Designing a minibinder against SufE

The target is the bacterial Fe-S metabolism associated protein SufE.

Target sequence: MSSNTHSRPEKLDKIVQKFKRRDNPKQKYEQLLWYAQKLEPMPETEKTPENKVSGCVSQVYITSTLDQGKIFYQGDSDAQLVKGLVAFLIAGLNGLTPQEIITLTPDFIEETGLQVSLTPSRANGFINIFKKMQQQAIFLSH

Starting binder: GDDDDDDDDEEEDLELFDQRMRVRMRRIFQVALRAGDERILRRELRRLARSRKMNPKERRVFRRLVRSFLREFRREMAARAAQ

Predicted starting complex, target first:
């Protein structure tokens, strides 16, 4: 069965489907913690105001580099669940071109169903992290 | 099912490892390139290898990345010498 690869990168779609298959909030929460465990700590020197995500209750930092036309993110947070959200987005977006990231809509976030496992403020923070990553992709595209 | 999920998690875990190592190695590469010194690149890549435990699949990915970055470095140095 062919996926909707034209509207979403295949790697991101596979990760979204993992969350969809985990039907209940506890399973989704446990999957987020799995992602959080994969996130390496960010050096303190990279935790700057420019790298900070606004509109998040937790401290969230995202950095990006361009490597042979592809973007690679690094991120960190002081909250374990939010680390999971950061790690999820990094896993889905790393290795994409700036254009692929810029044109991506946030509807995949709702498709995960994660809102059943998150408070409203964390759900909003999730979207803000994604938008920060898009802003960085726009900056790196020039 | 469950077997499909386990295979997906293992494959994804290895891809995440690959991506994390690329970020770290690119930073090392840039420092070594500014110095124009392959010995710095090799030393820091060995230090990176020692700083973490790797299973056999991760070590295979790591070695492949090391070869790729060394090859790129040598091309850059050759290009500088040709100028």

Every structure and binding outcome here is a computer prediction, and none has been measured.

Would R20A, in the binder's first helix, count as an affinity-maturing substitution? No, predicted affinity falls. Neither the starting design, our first baseline, nor this candidate settles into a reliable pose, so contacts cannot tell us why.

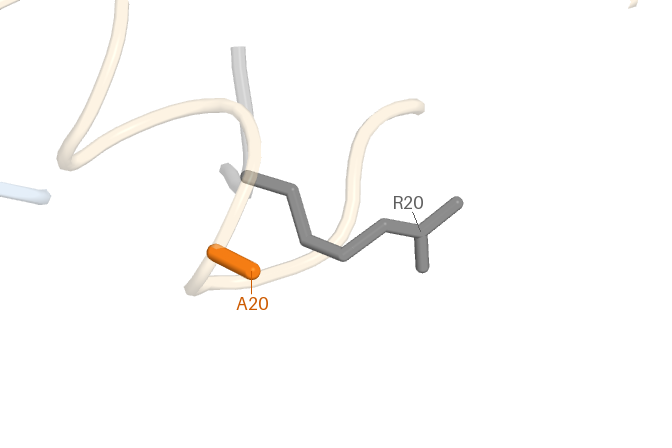
R20A, with the old binder overlaid on the new pose and no target residue near enough to draw; close-ups show old side chains in gray, new ones in orange and target residues in blue. The close-ups each come from a single predicted structure, whose polar contacts are dashed; the text follows the consensus of the predictions, so the two can differ.

Would you expect E12H with D13F to destabilise the complex? Yes, it is likely destabilised. Two acids in the first helix give way to rings, but with the pose still uncertain, we cannot tie the loss to either.

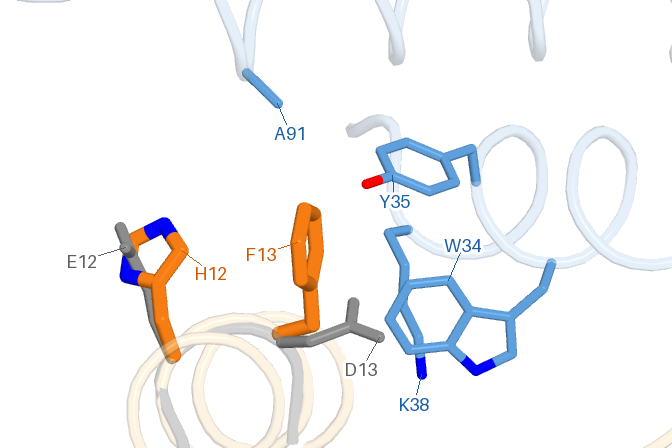
E12H and D13F, with the target's W34, Y35, K38 and A91.

True or false: with L16D and Q19R, the binder falls short of the baseline? True, it is predicted to bind less well. The first helix gains two charges and loses a hydrophobic side chain, though there is no dependable pose to explain the result.

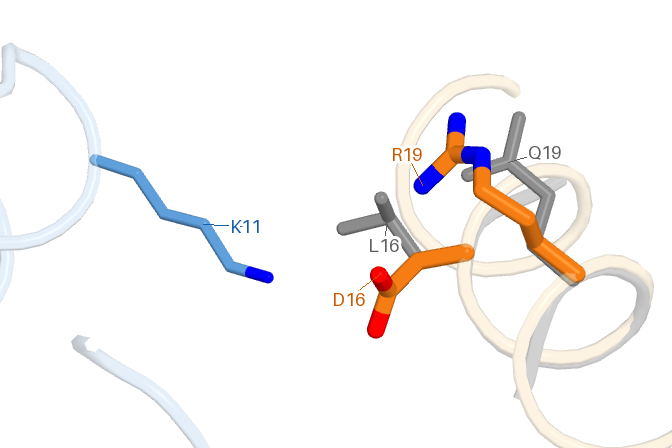
L16D and Q19R, with the target's K11.

What should we expect from E12N with R26L? Binding is likely impaired. Both substitutions remove a charge from the first helix, and again the binder's placement is too uncertain to interpret.

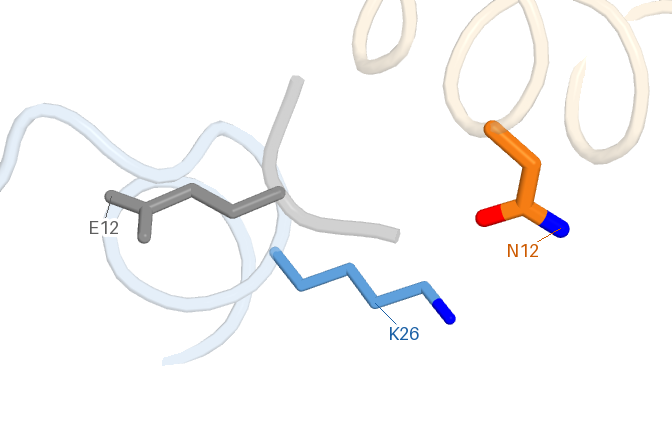
E12N, with the target's K26.

Does Q19S with R24A mature affinity? No, the pair is predicted to erode it. Both shorten first-helix side chains, and no trustworthy pose emerges. The starting design remains the baseline.

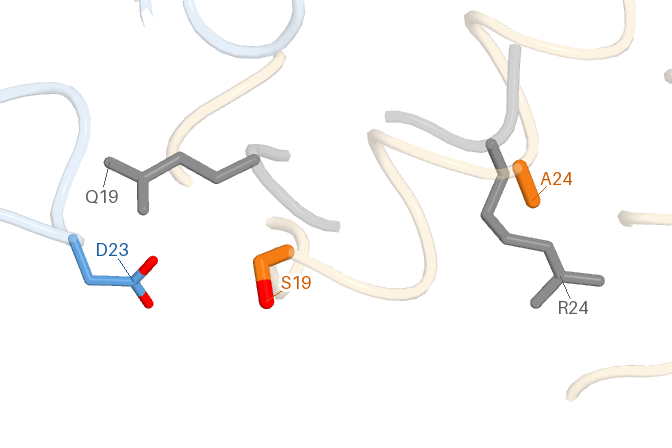
Q19S and R24A, with the target's D23.

Would Q19G on its own destabilise the complex? No, the complex is likely stabilised. A credible pose appears, with the binder's G19 just grazing the target's F72 and N94. Glycine usually costs a helix some stability, but here the absence of a side chain may let the first helix lie closer to the target. This candidate becomes the baseline.

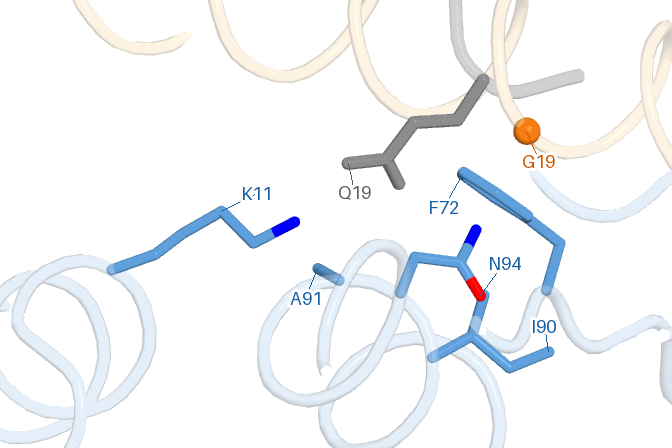
Q19G, with the target's K11, F72, I90, A91 and N94.

True or false: R26Q with R60A weakens binding? True, and the predicted loss is large. In the baseline, the binder's R26 rests against the target's T65 and D67 and forms a salt bridge with D67, while R60, in the third helix, makes no lasting contact. The candidate has no reliable pose. Losing the salt bridge is the likelier cause, although the substitutions are not tested separately.

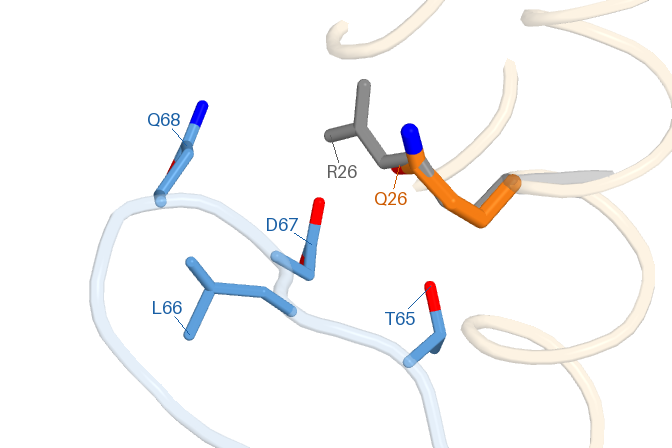
R26Q overlaid on the earlier pose, with the target's T65, L66, D67 and Q68.

How does L16M with R20A compare with the baseline? Binding is likely much impaired. The binder's L16 lies against the target's K38 and A91, while its R20 pairs with the target's E40 and hydrogen-bonds to the backbone of K38. Alanine can make neither polar link, which may help explain why the pose becomes uncertain.

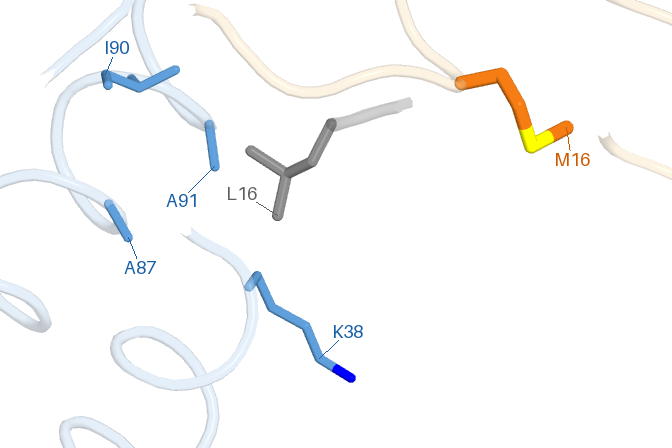
L16M overlaid on the earlier pose, with the target's K38, A87, I90 and A91.

Is E15D with L16M an affinity-maturing pair? No, predicted affinity drops sharply. The binder's E15 only brushes the target's K11, and L16 sits against the target's K38 and A91. Both substitutions are conservative, yet the reliable pose disappears, and the contacts do not say why.

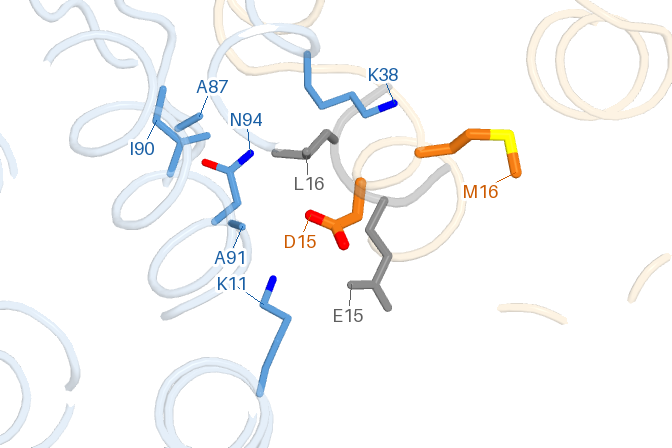
E15D and L16M overlaid on the earlier pose, with the target's K11, K38, A87, I90, A91 and N94.

Would you expect Q30N with F69H to destabilise the complex? No, it is likely far more stable. Binder position 30, in the first helix, makes no lasting contact either way. In the third helix, F69 barely reaches the target's D67, whereas H69 hydrogen-bonds to it, and a polar ring plausibly suits that carboxylate better. The binder's R22 also gains contact with D67, and its R22 and S68 bond to the target's Q68, although its R27 loses a bond to the target's T63. Neither substitution is isolated, and both enter the baseline.

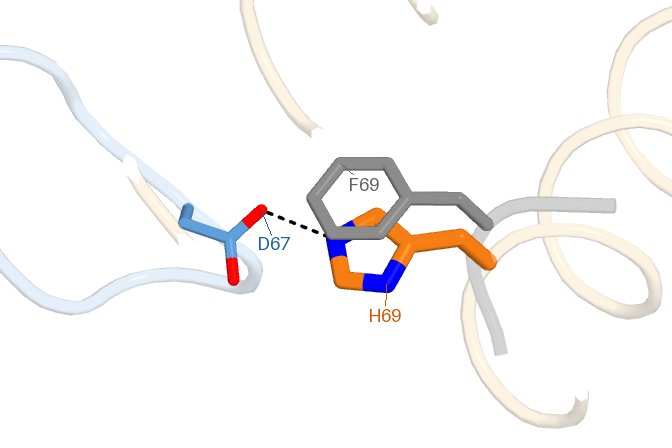
F69H, with the target's D67.

True or false: with E15D and R20Y, the binder no longer matches the baseline's affinity? False, it is predicted to bind far better. The shorter D15 turns a glancing contact with the target's K11 into a salt bridge. Y20 gives up arginine's links to the target's E40 and K38 backbone, and lays its ring against E40 and Q74. The binder's L16, V23 and R24 gain packing on the target's I90, Y73 and P43 respectively, while a few other contacts lapse, including R24's salt bridge to E40.

The first helix may be seating more snugly. Since E15D also appeared in a failing pair, its value may depend on its neighbours. Both substitutions are carried forward.

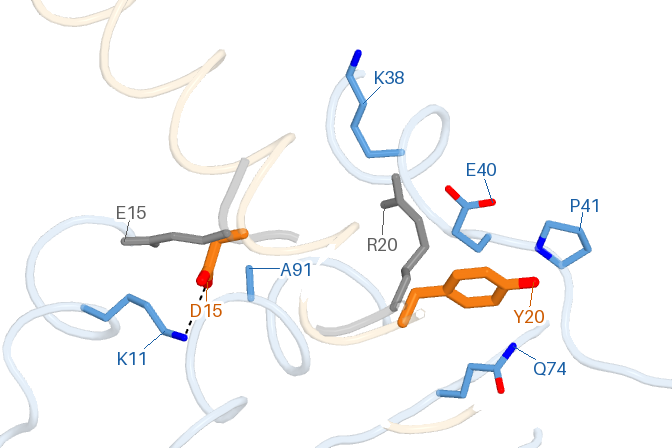
E15D and R20Y, with the target's K11, K38, E40, P41, Q74 and A91.

What is the expected outcome of E12I with R26Q? Binding is likely much impaired. The binder's E12 makes a salt bridge to the target's K18 and a hydrogen bond to Y35, whereas isoleucine only packs against K18, W34 and Y35. Q26 still touches the target's T65 but lets go of D67, and the binder's H69 loses its bond there too. Packing apparently cannot make up for these polar links.

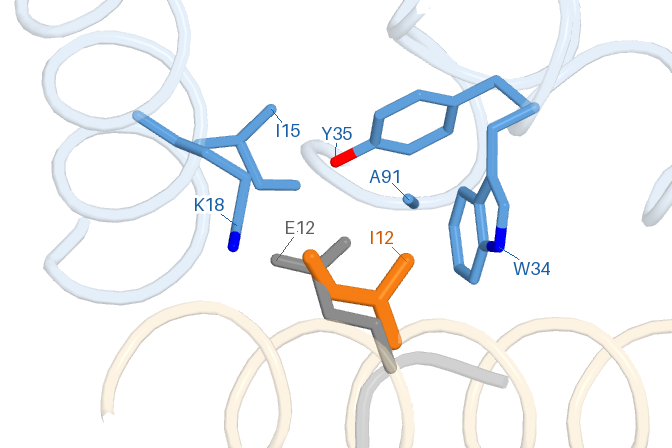
E12I, with the target's I15, K18, W34, Y35 and A91.

Would D9M with Y20A mature affinity? No, it is predicted to erode it severely. In the first helix, M9 keeps aspartate's contact with the target's W34 but loses the salt bridge to K18. A20 still touches the target's E40 and Q74, with much less surface to offer, and the binder's R24 loses its links to the target's E46 and Q74. Either substitution could be responsible.

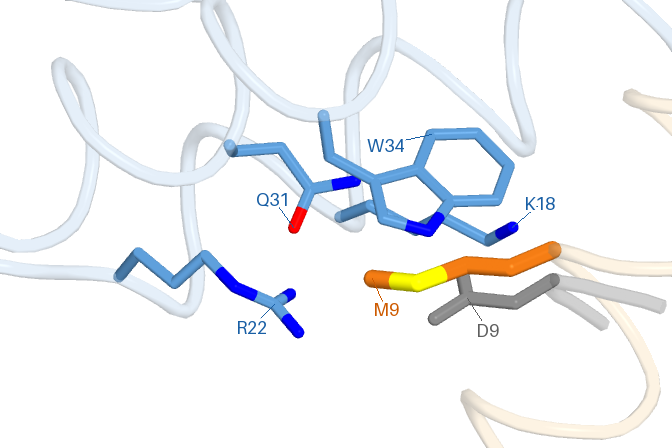
D9M, with the target's K18, R22, Q31 and W34.

Should L16M with M77L destabilise the complex? No, its stability likely stays about the same. M16 keeps leucine's packing on the target's I90 and A91 and adds K38 and A87, while position 77, in the third helix, stays out of steady contact. More contacts need not mean tighter predicted binding. Methionine seems tolerable here, so the earlier losses cannot simply be blamed on it. The baseline is unchanged.

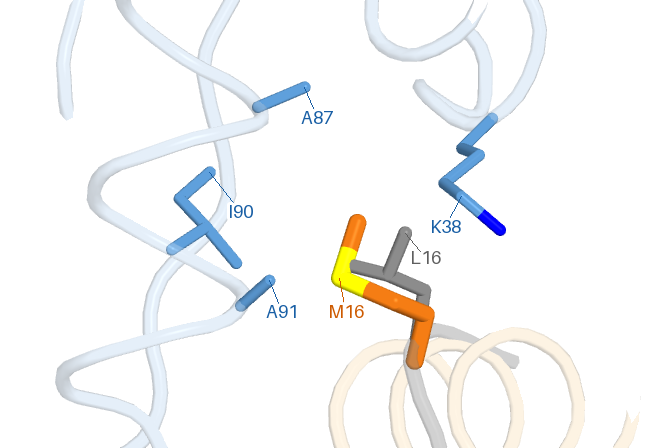
L16M, with the target's K38, A87, I90 and A91.

True or false: R24Y with R26E leaves the binder weaker than the baseline? True, it is predicted to bind far less well. The binder's R24 touches the target's P43, pairs with E46 and hydrogen-bonds to Q74, and tyrosine exchanges all this for a bond to E40. E26 puts a negative charge beside the target's D67, where there was a salt bridge. This acidic surface appears to want its positive partners.

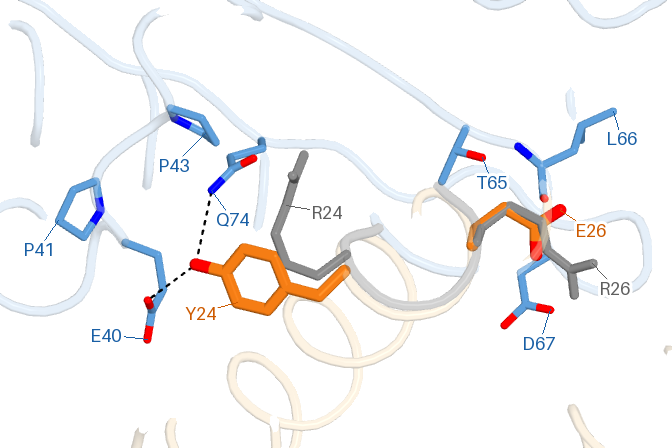
R24Y and R26E, with the target's E40, P41, P43, T65, L66, D67 and Q74.

How would D8F with R27Q fare? Binding is likely impaired. In the first helix, D8 hardly touches the target's R21, whereas F8 packs against K14, I15 and K18. Q27 bonds to the target's Q74 but gives up arginine's salt bridge to E46 and its bonds to T63 and the S64 backbone. The binder's R24 loses E46 as well, so the lost charge pairing probably outweighs the new packing.

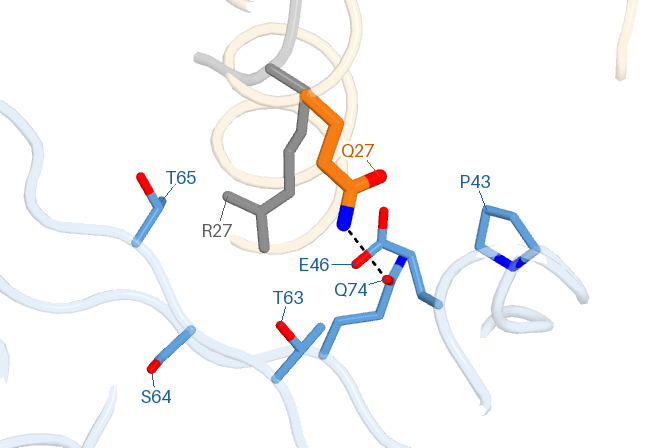
R27Q, with the target's P43, E46, T63, S64, T65 and Q74.

The best design overall carries E15D, Q19G, R20Y, Q30N and F69H. It has a confidently modelled interface and is predicted to bind far better than the start.

Final binder: GDDDDDDDDEEEDLDLFDGYMRVRMRRIFNVALRAGDERILRRELRRLARSRKMNPKERRVFRRLVRSHLREFRREMAARAAQ

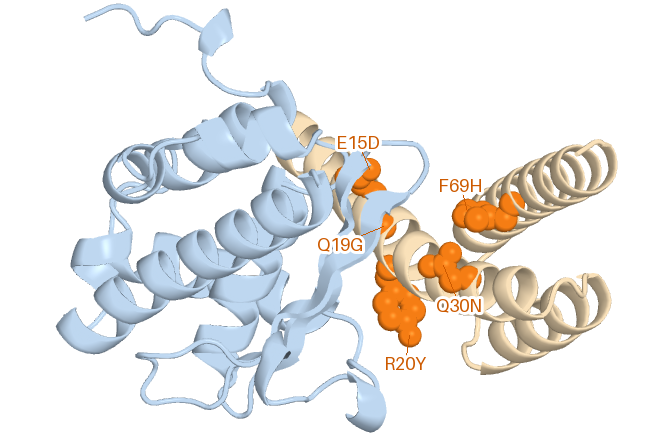
The final complex, with the target in pale blue, the binder in pale orange and the side chains that differ from the start as orange spheres.

So what does this target want? The predictions favor a long first helix whose charges complement two different surfaces. At its acidic end, binder D5 pairs with the target's R21 and R22, D9 and E12 with K18, D13 with K38, and D15 with K11. In the middle, they favor a hydrophobic leucine or methionine at 16 against the target's I90 and A91, glycine at 19, tyrosine at 20 against E40 and Q74, and valine at 23 on the strands bearing T65 and F72 to Q74.

Further along, the favored charge turns positive. Binder R22 and R26 pair with the target's D67, R24 and R27 with E46, and the loop residue R52 with E40. The third helix adds hydrogen bonds from H69 to the target's D67 and from S68 to Q68.

The predictions argue against trading the acids at binder positions 9 and 12 for hydrophobic residues, removing the arginines at 24, 26 and 27, or placing an acid at 26. Those warnings come from paired substitutions, and several contacts were never probed, so the overall pattern of charge is a firmer lesson than the worth of any single residue.